Designing a minibinder against a Burkholderia BON domain-containing protein

Target, the BON domain-containing protein from Burkholderia (possibly one domain of it): MRRYQCFHRLVGAAVVMAALGVQMPSAHATSPAGSFHRVKLDPAARAANRRLAKAVSRALGHTPGIDATNVTVRARSGMVVLSGSVPDAAQIDRATAVARQVNGVTDVKNTLTVREAGQ

Starting binder: SNLERNMSPEQRLAELRREIIQEDLDDLRRYVREGRIADAREAIRDIAEKMQRWGVRGFEREFEQLKREFERLQ

The two are predicted to dock like this:
Amino acid sequence: MRRYQCFHRLVGAAVVMAALGVQMPSAHATSPAGSFHRVKLDPAARAANRRLAKAVSRALGHTPGIDATNVTVRARSGMVVLSGSVPDAAQIDRATAVARQVNGVTDVKNTLTVREAGQ
Amino acid sequence: SNLERNMSPEQRLAELRREIIQEDLDDLRRYVREGRIADAREAIRDIAEKMQRWGVRGFEREFEQLKREFERLQ
């Protein structure tokens, strides 16, 4: 089993240029098994995370009583983080419940806030 | 970092959104390079929607360049 130690996916958005040899060194802090602060995901794992986040976003958008316009979904290995804002507190709980029902979600972290009108 | 501990929720959300869009652009670039047309087309739609919905700026030139490269594959 390969451990994705530090070679192939340096690089979320901030470091994509370095993965192409432009500016972000792959050798930085990439003590592989011991350096988890910058674990790079291989392309397949990134694609799976993106698909899960998209599925959750769609579920939120199809749920009556949730205004997901300002909700940002990020997924990593089945853990889903909900960020941004909703119009009222009931929607925070509703969004969490909907996200948990999506296939592939193993946990939901809710960091949503309630926004004032006009946001 | 200490900066992260002092960031407002709004600043943290904006940073997250930019990270997501940059990751999506990285994947789009790979899909175009690899000739994965269906995946590239889906990524283009998703990136455009996120940029519009979130009001994120600064990626337009890179995105337009990748869209042009994608069109050459078809």

All structures and binding effects here are computed predictions, and none has been measured.

1. Change: L13N, in the binder's first helix. Predicted effect on its hold on the target: much tighter. The leucine rests against target T72, S83 and G84. Asparagine stays against G84 and hydrogen bonds to T72 and the backbone of target N70. The binder also shifts, losing the salt bridge from its E42 to target K54, while its R17 gains hydrogen bonds to the backbone of target T69 and V71. This strand and loop region offers polar partners that leucine cannot use, which probably explains the gain. L13N is carried forward.

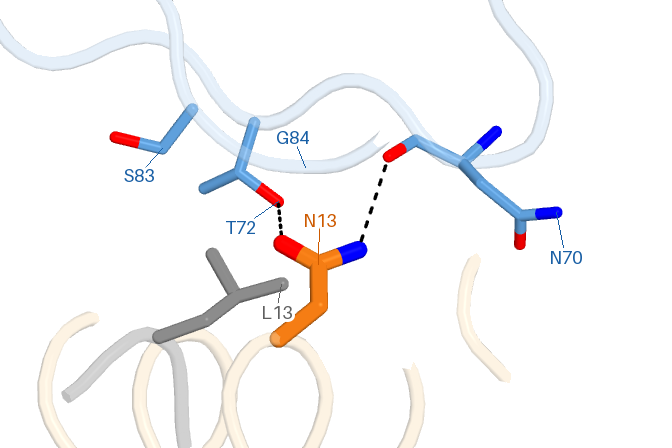
L13N beside target N70, T72, S83 and G84, with the old side chain gray, the new one orange and target residues blue. Dashes in these pictures mark polar contacts in a single prediction; only those that persist from model to model count as bonds in the text.

2. Checked E64R in silico; it looks like a wash. Position 64 is in the binder's third helix, where neither glutamate nor arginine keeps contact with the target, so the charge reversal has little to act on. A close approach between binder K50 and target R50, both positive, disappears without evident benefit. The change is not kept.

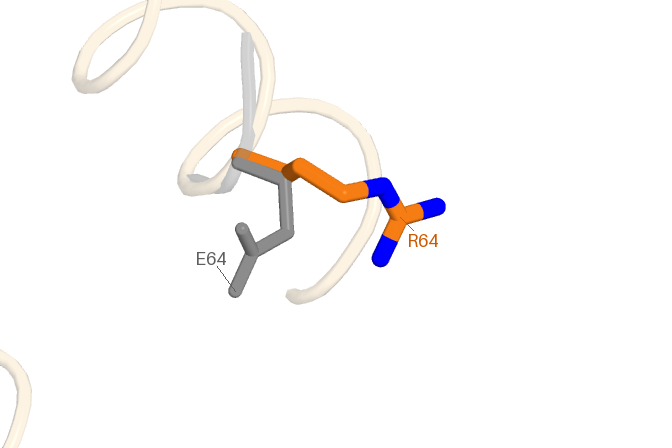
E64R, with no target residue near enough to draw.

3. Engineered into the best design so far, A48E is predicted to preserve binding. This second-helix position has no lasting contact with the target before or after, so the added carboxylate finds no partner there. Alanine stays.

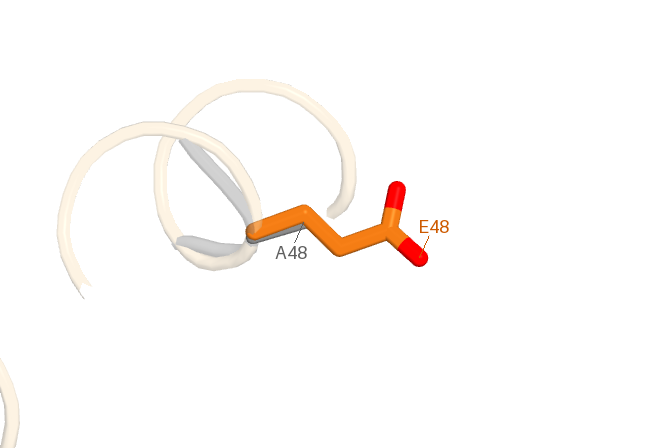
A48E, with the old binder overlaid on the new pose and no target residue near enough to draw.

4. The predicted outcome of E10R, R17I, E19K and Y31F together is a large loss of binding. No reliable bound arrangement emerges, so we can only reason from the old contacts, all made by the binder's first helix. R17 hydrogen bonds to target T72 and the T69 and V71 backbone, which an isoleucine side chain cannot do. E19 pairs with target R74, which would repel a lysine. Y31 hydrogen bonds to target R50 and the P43 and A47 backbone, and phenylalanine lacks its hydroxyl. E10 only grazes the target. With several plausible causes, no single change can be blamed, and none is kept.

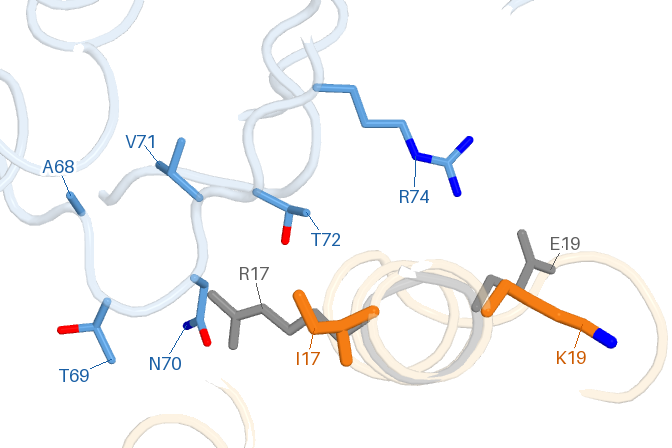
R17I and E19K overlaid on the earlier pose, with target A68, T69, N70, V71, T72 and R74.

5. The modelled complex bearing N13D, L16M, D24P and Y31E is likely far looser than with the best design so far. This mutant has no dependable pose either. Aspartate lacks the amide donor of binder N13, methionine reshapes the side chain lying on target T72 and R74, and glutamate removes the ring that binder Y31 sets against target P43. D24P gives up a salt bridge to target R50 and puts proline inside the first helix, where it may break the backbone hydrogen bonding. Their effects cannot be separated, and all four are dropped.

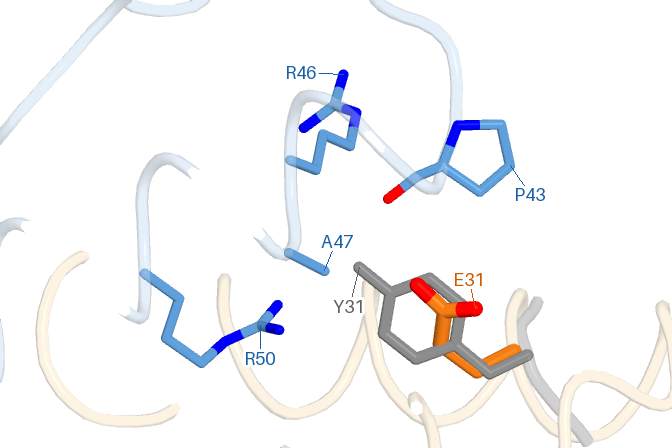
Y31E overlaid on the earlier pose, with target P43, R46, A47 and R50.

6. When you put D24E into the binder, predicted affinity holds. The longer acid lies against target R50 instead of forming the aspartate's salt bridge. The pose shifts, and binder Y31 loses its hydrogen bond to the target P43 backbone, while binder E42 and D46 lose packing on target R51 and R50 respectively. That these losses cost so little suggests the salt bridge from position 24 is dispensable. Aspartate stays.

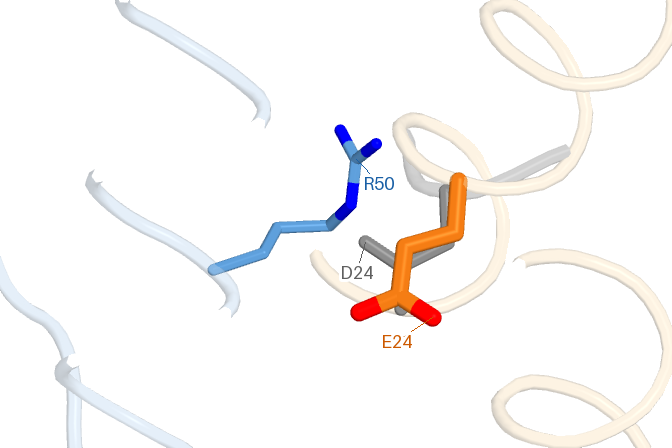
D24E beside target R50.

7. Change: E10D, R17S, Y31F and E49K. Predicted effect on the binder's hold: much looser. The mutant cannot be placed on the target with confidence. Binder E10 and E49 only brush the target, though a lysine at 49 would sit near the positive target K54 and R58. Serine is probably too short to reproduce the hydrogen bonds of binder R17, and Y31F again removes a hydroxyl. Those two are the likelier culprits, but this mutant isolates neither. Nothing is kept.

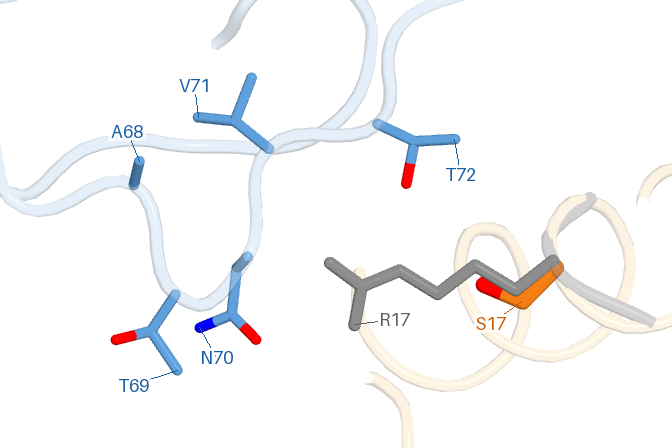
R17S overlaid on the earlier pose, with target A68, T69, N70, V71 and T72.

8. Checked N13D, E23D, R30Q and Y31Q together in silico; they look like a clear downgrade. In a shifted pose, binder D13 hydrogen bonds to target T72 and S83 but no longer to the N70 backbone. Binder D23 keeps the salt bridge to target R74, Q30 removes a positive charge from beside target R46, and Q31 only skims target R50. Elsewhere, binder R17 loses its bonds to the target backbone and D24 its salt bridge. Binder E42 regains target K54 and D27 settles against target R50, but these gains apparently fail to offset the bonds lost around binder positions 13, 17 and 31. The set is dropped.

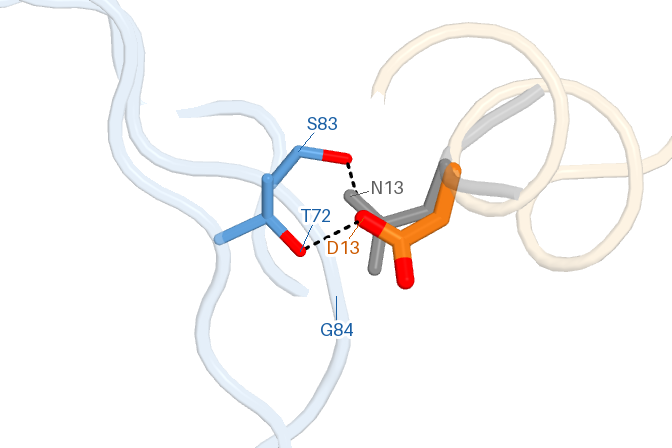
N13D, with the old binder overlaid on the new pose, beside target T72, S83 and G84.

9. Engineered into the best design so far, N13E, L16I, R36Y and E42K leave predicted binding about the same. The binder, however, sits quite differently. Its E13 pairs with target K109, close to the like-charged target D107, and its I16 lies on target R76 and M79 instead of T72 and R74. Binder loop residue 36 leaves target P43, and binder residue 42 moves from target R51 to N70 and T72. Because the whole interface is rearranged, the tie says little about how these changes would do in the previous pose. None is kept.

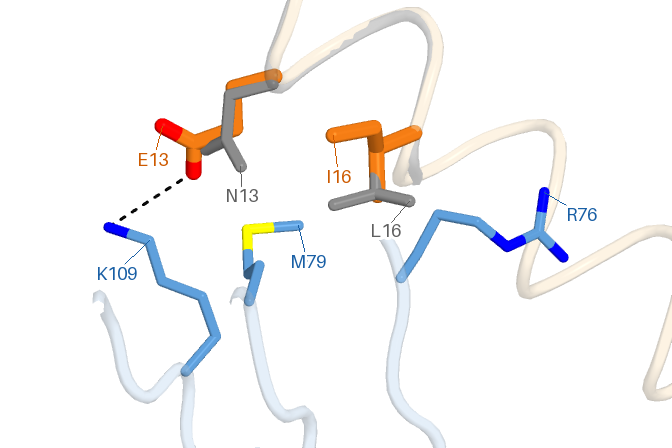
N13E and L16I, with the old binder overlaid on the new pose, beside target R76, M79 and K109.

10. The computed outcome of L16E, R17S, R30H and K50Q is a large loss of binding. No convincing complex forms. Replacing binder R30 and K50 should ease repulsion from target R46 and R50, but any such relief is not enough. L16E puts a charge where leucine packs on target T72 and R74, and R17S again removes the long hydrogen-bond donor next door. Damage at this strand is a reasonable guess, and all four are discarded.

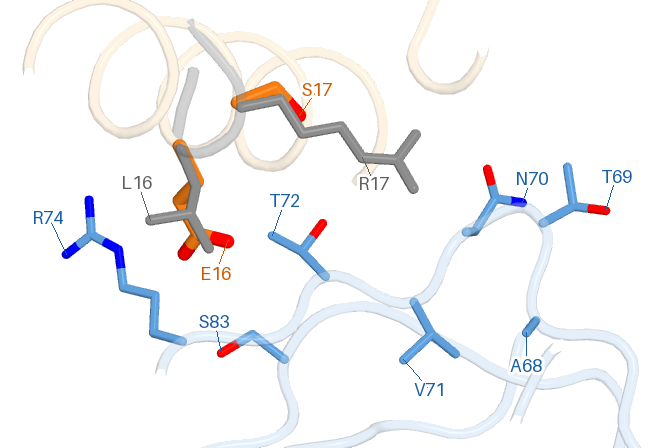
R17S and L16E overlaid on the earlier pose, with target A68, T69, N70, V71, T72, R74 and S83.

11. The modelled complex bearing R17H alone is likely far looser than with the best design so far. One change is enough to leave no reliable pose. Arginine lies along target T72, hydrogen bonds to it and reaches the backbone of T69 and V71. Histidine is shorter, mostly uncharged and has fewer donors, so it probably cannot span these partners. The same need for reach and donors would fit the isoleucine and serine mutants. R17 stays.

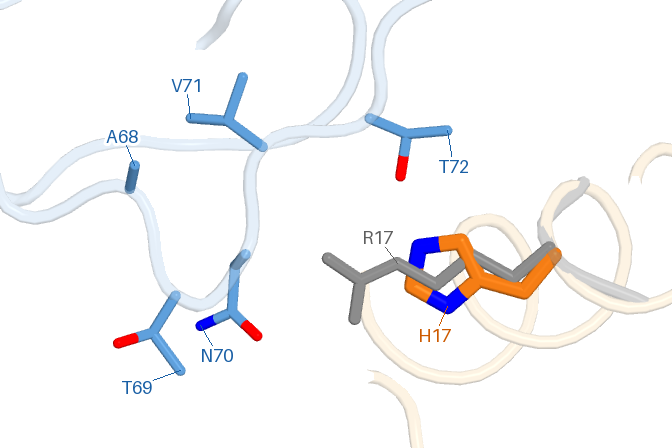
R17H overlaid on the earlier pose, with target A68, T69, N70, V71 and T72.

12. When you put A43L into the binder, predicted affinity clearly rises. From the second helix, alanine hardly reaches target R50, whereas leucine packs against it. Arginine has a hydrocarbon stem and a flat head that nonpolar groups can cover, which probably accounts for the gain. It comes even though binder D24 loses its salt bridge to R50, Y31 its bond to the target P43 backbone, and E42 its packing on target R51. A43L is carried forward.

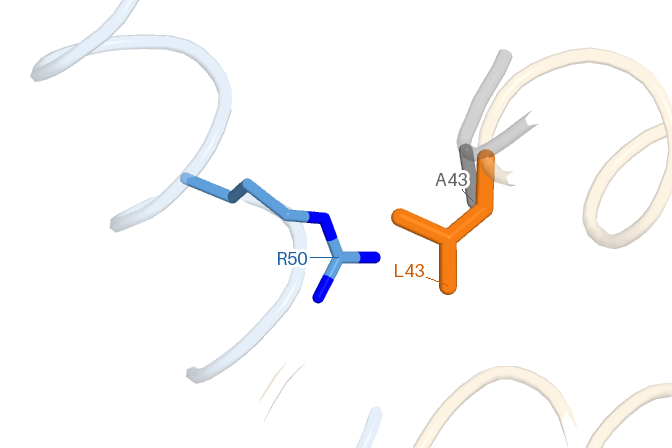
A43L beside target R50.

13. Change: D27K. Predicted effect on the binder's hold: much looser. From the first helix, the aspartate forms salt bridges with both R46 and R50 on the target's helix. With lysine there is no trustworthy pose, most likely because attraction to those arginines turns into repulsion. D27 stays.

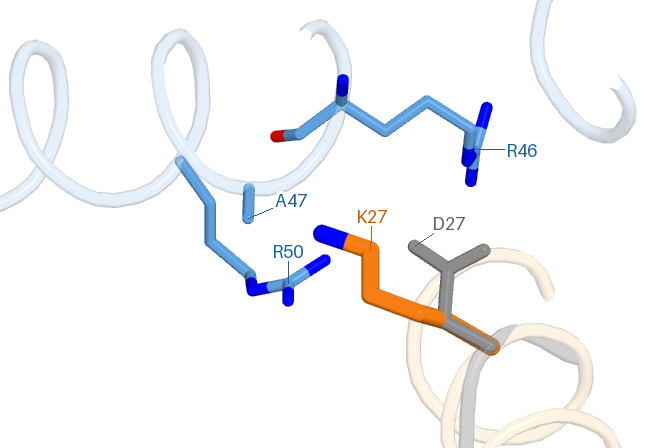
D27K overlaid on the earlier pose, with target R46, A47 and R50.

14. Checked N6E, D24Y, E34R and E64R together in silico; they look like a clear upgrade. Binder D24 by now only grazes target R50, and tyrosine packs against it, as aromatic rings often do with arginine. Binder R34, in the first helix, just brushes target P43, while loop position 6 and position 64 make no lasting contact. E64R alone made no difference earlier. D24Y is the most plausible source of the gain, but it is never tested alone. All four are carried forward.

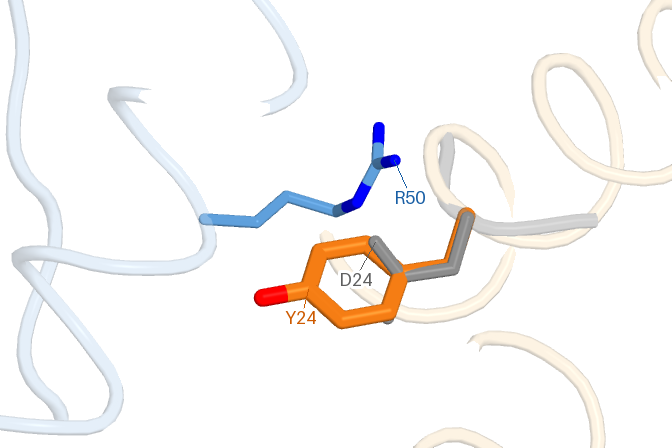
D24Y beside target R50.

15. Engineered into the best design so far, E10R is predicted to preserve binding. The pose shifts, but either side chain only skims Q119 at the end of the target chain, so charge seems to matter little here. That also makes E10R an unlikely cause of the loss in mutant 4. Glutamate stays.

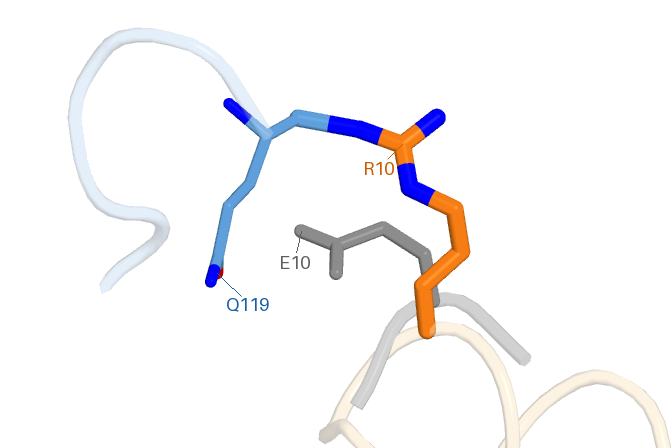
E10R beside target Q119.

16. The predicted outcome of D39E is no real change in binding. Neither acid at this second-helix position keeps contact with the target, so the extra length has nothing to engage. The change is not kept.

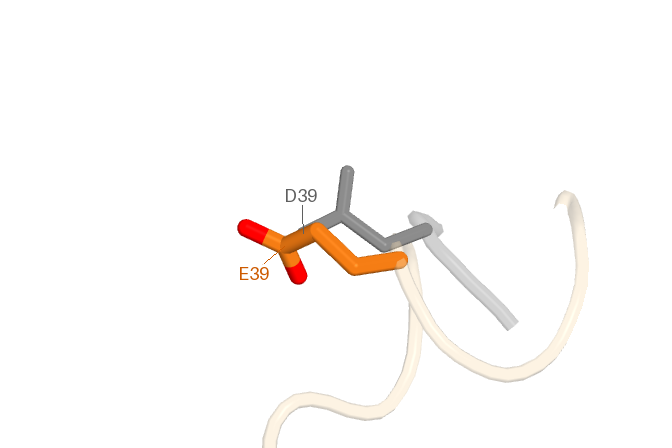
D39E, with no target residue near enough to draw.

The best design overall is mutant 14, which carries N6E, L13N, D24Y, E34R, A43L and E64R. Its interface is modelled with confidence, and it is predicted to bind far better than the start.

Final binder: SNLEREMSPEQRNAELRREIIQEYLDDLRRYVRRGRIADARELIRDIAEKMQRWGVRGFEREFRQLKREFERLQ

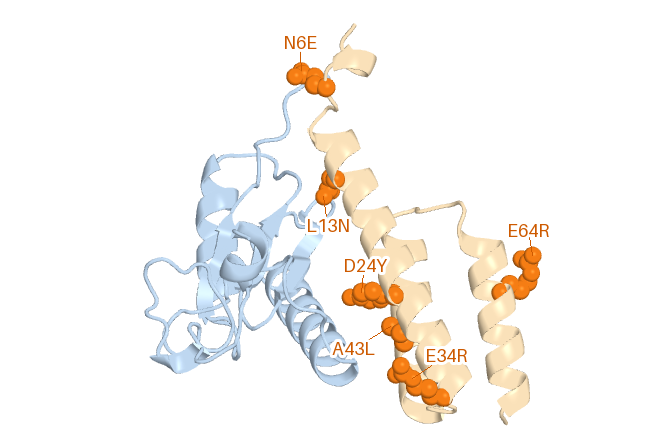
The whole final complex, with the target pale blue, the binder pale orange and side chains that differ from the start as orange spheres.

The predictions favor a binder that engages two patches of this target. Along the strand and loop from target T69 to R74, they favor side chains that hydrogen bond to the backbone and to T72: asparagine at binder position 13 and arginine at 17. Beside these, binder L16 and I20 supply nonpolar packing and E23 pairs with target R74, though none of the three is tested alone.

On the target's positively charged helix, they favor an acid at binder position 27 between R46 and R50, with bulky side chains covering R50: leucine at 43 and probably tyrosine at 24. Binder Y31 also hydrogen bonds to R50, and binder D46 pairs with target K54.

The clearest things to avoid are replacing R17 with something shorter and putting a positive charge at 27. Replacing Y31 or putting proline in the first helix also looks risky, although that evidence comes only from combined changes. Single changes at binder positions 10, 39, 48 and 64, at or beyond the edge of the interface, make little predicted difference.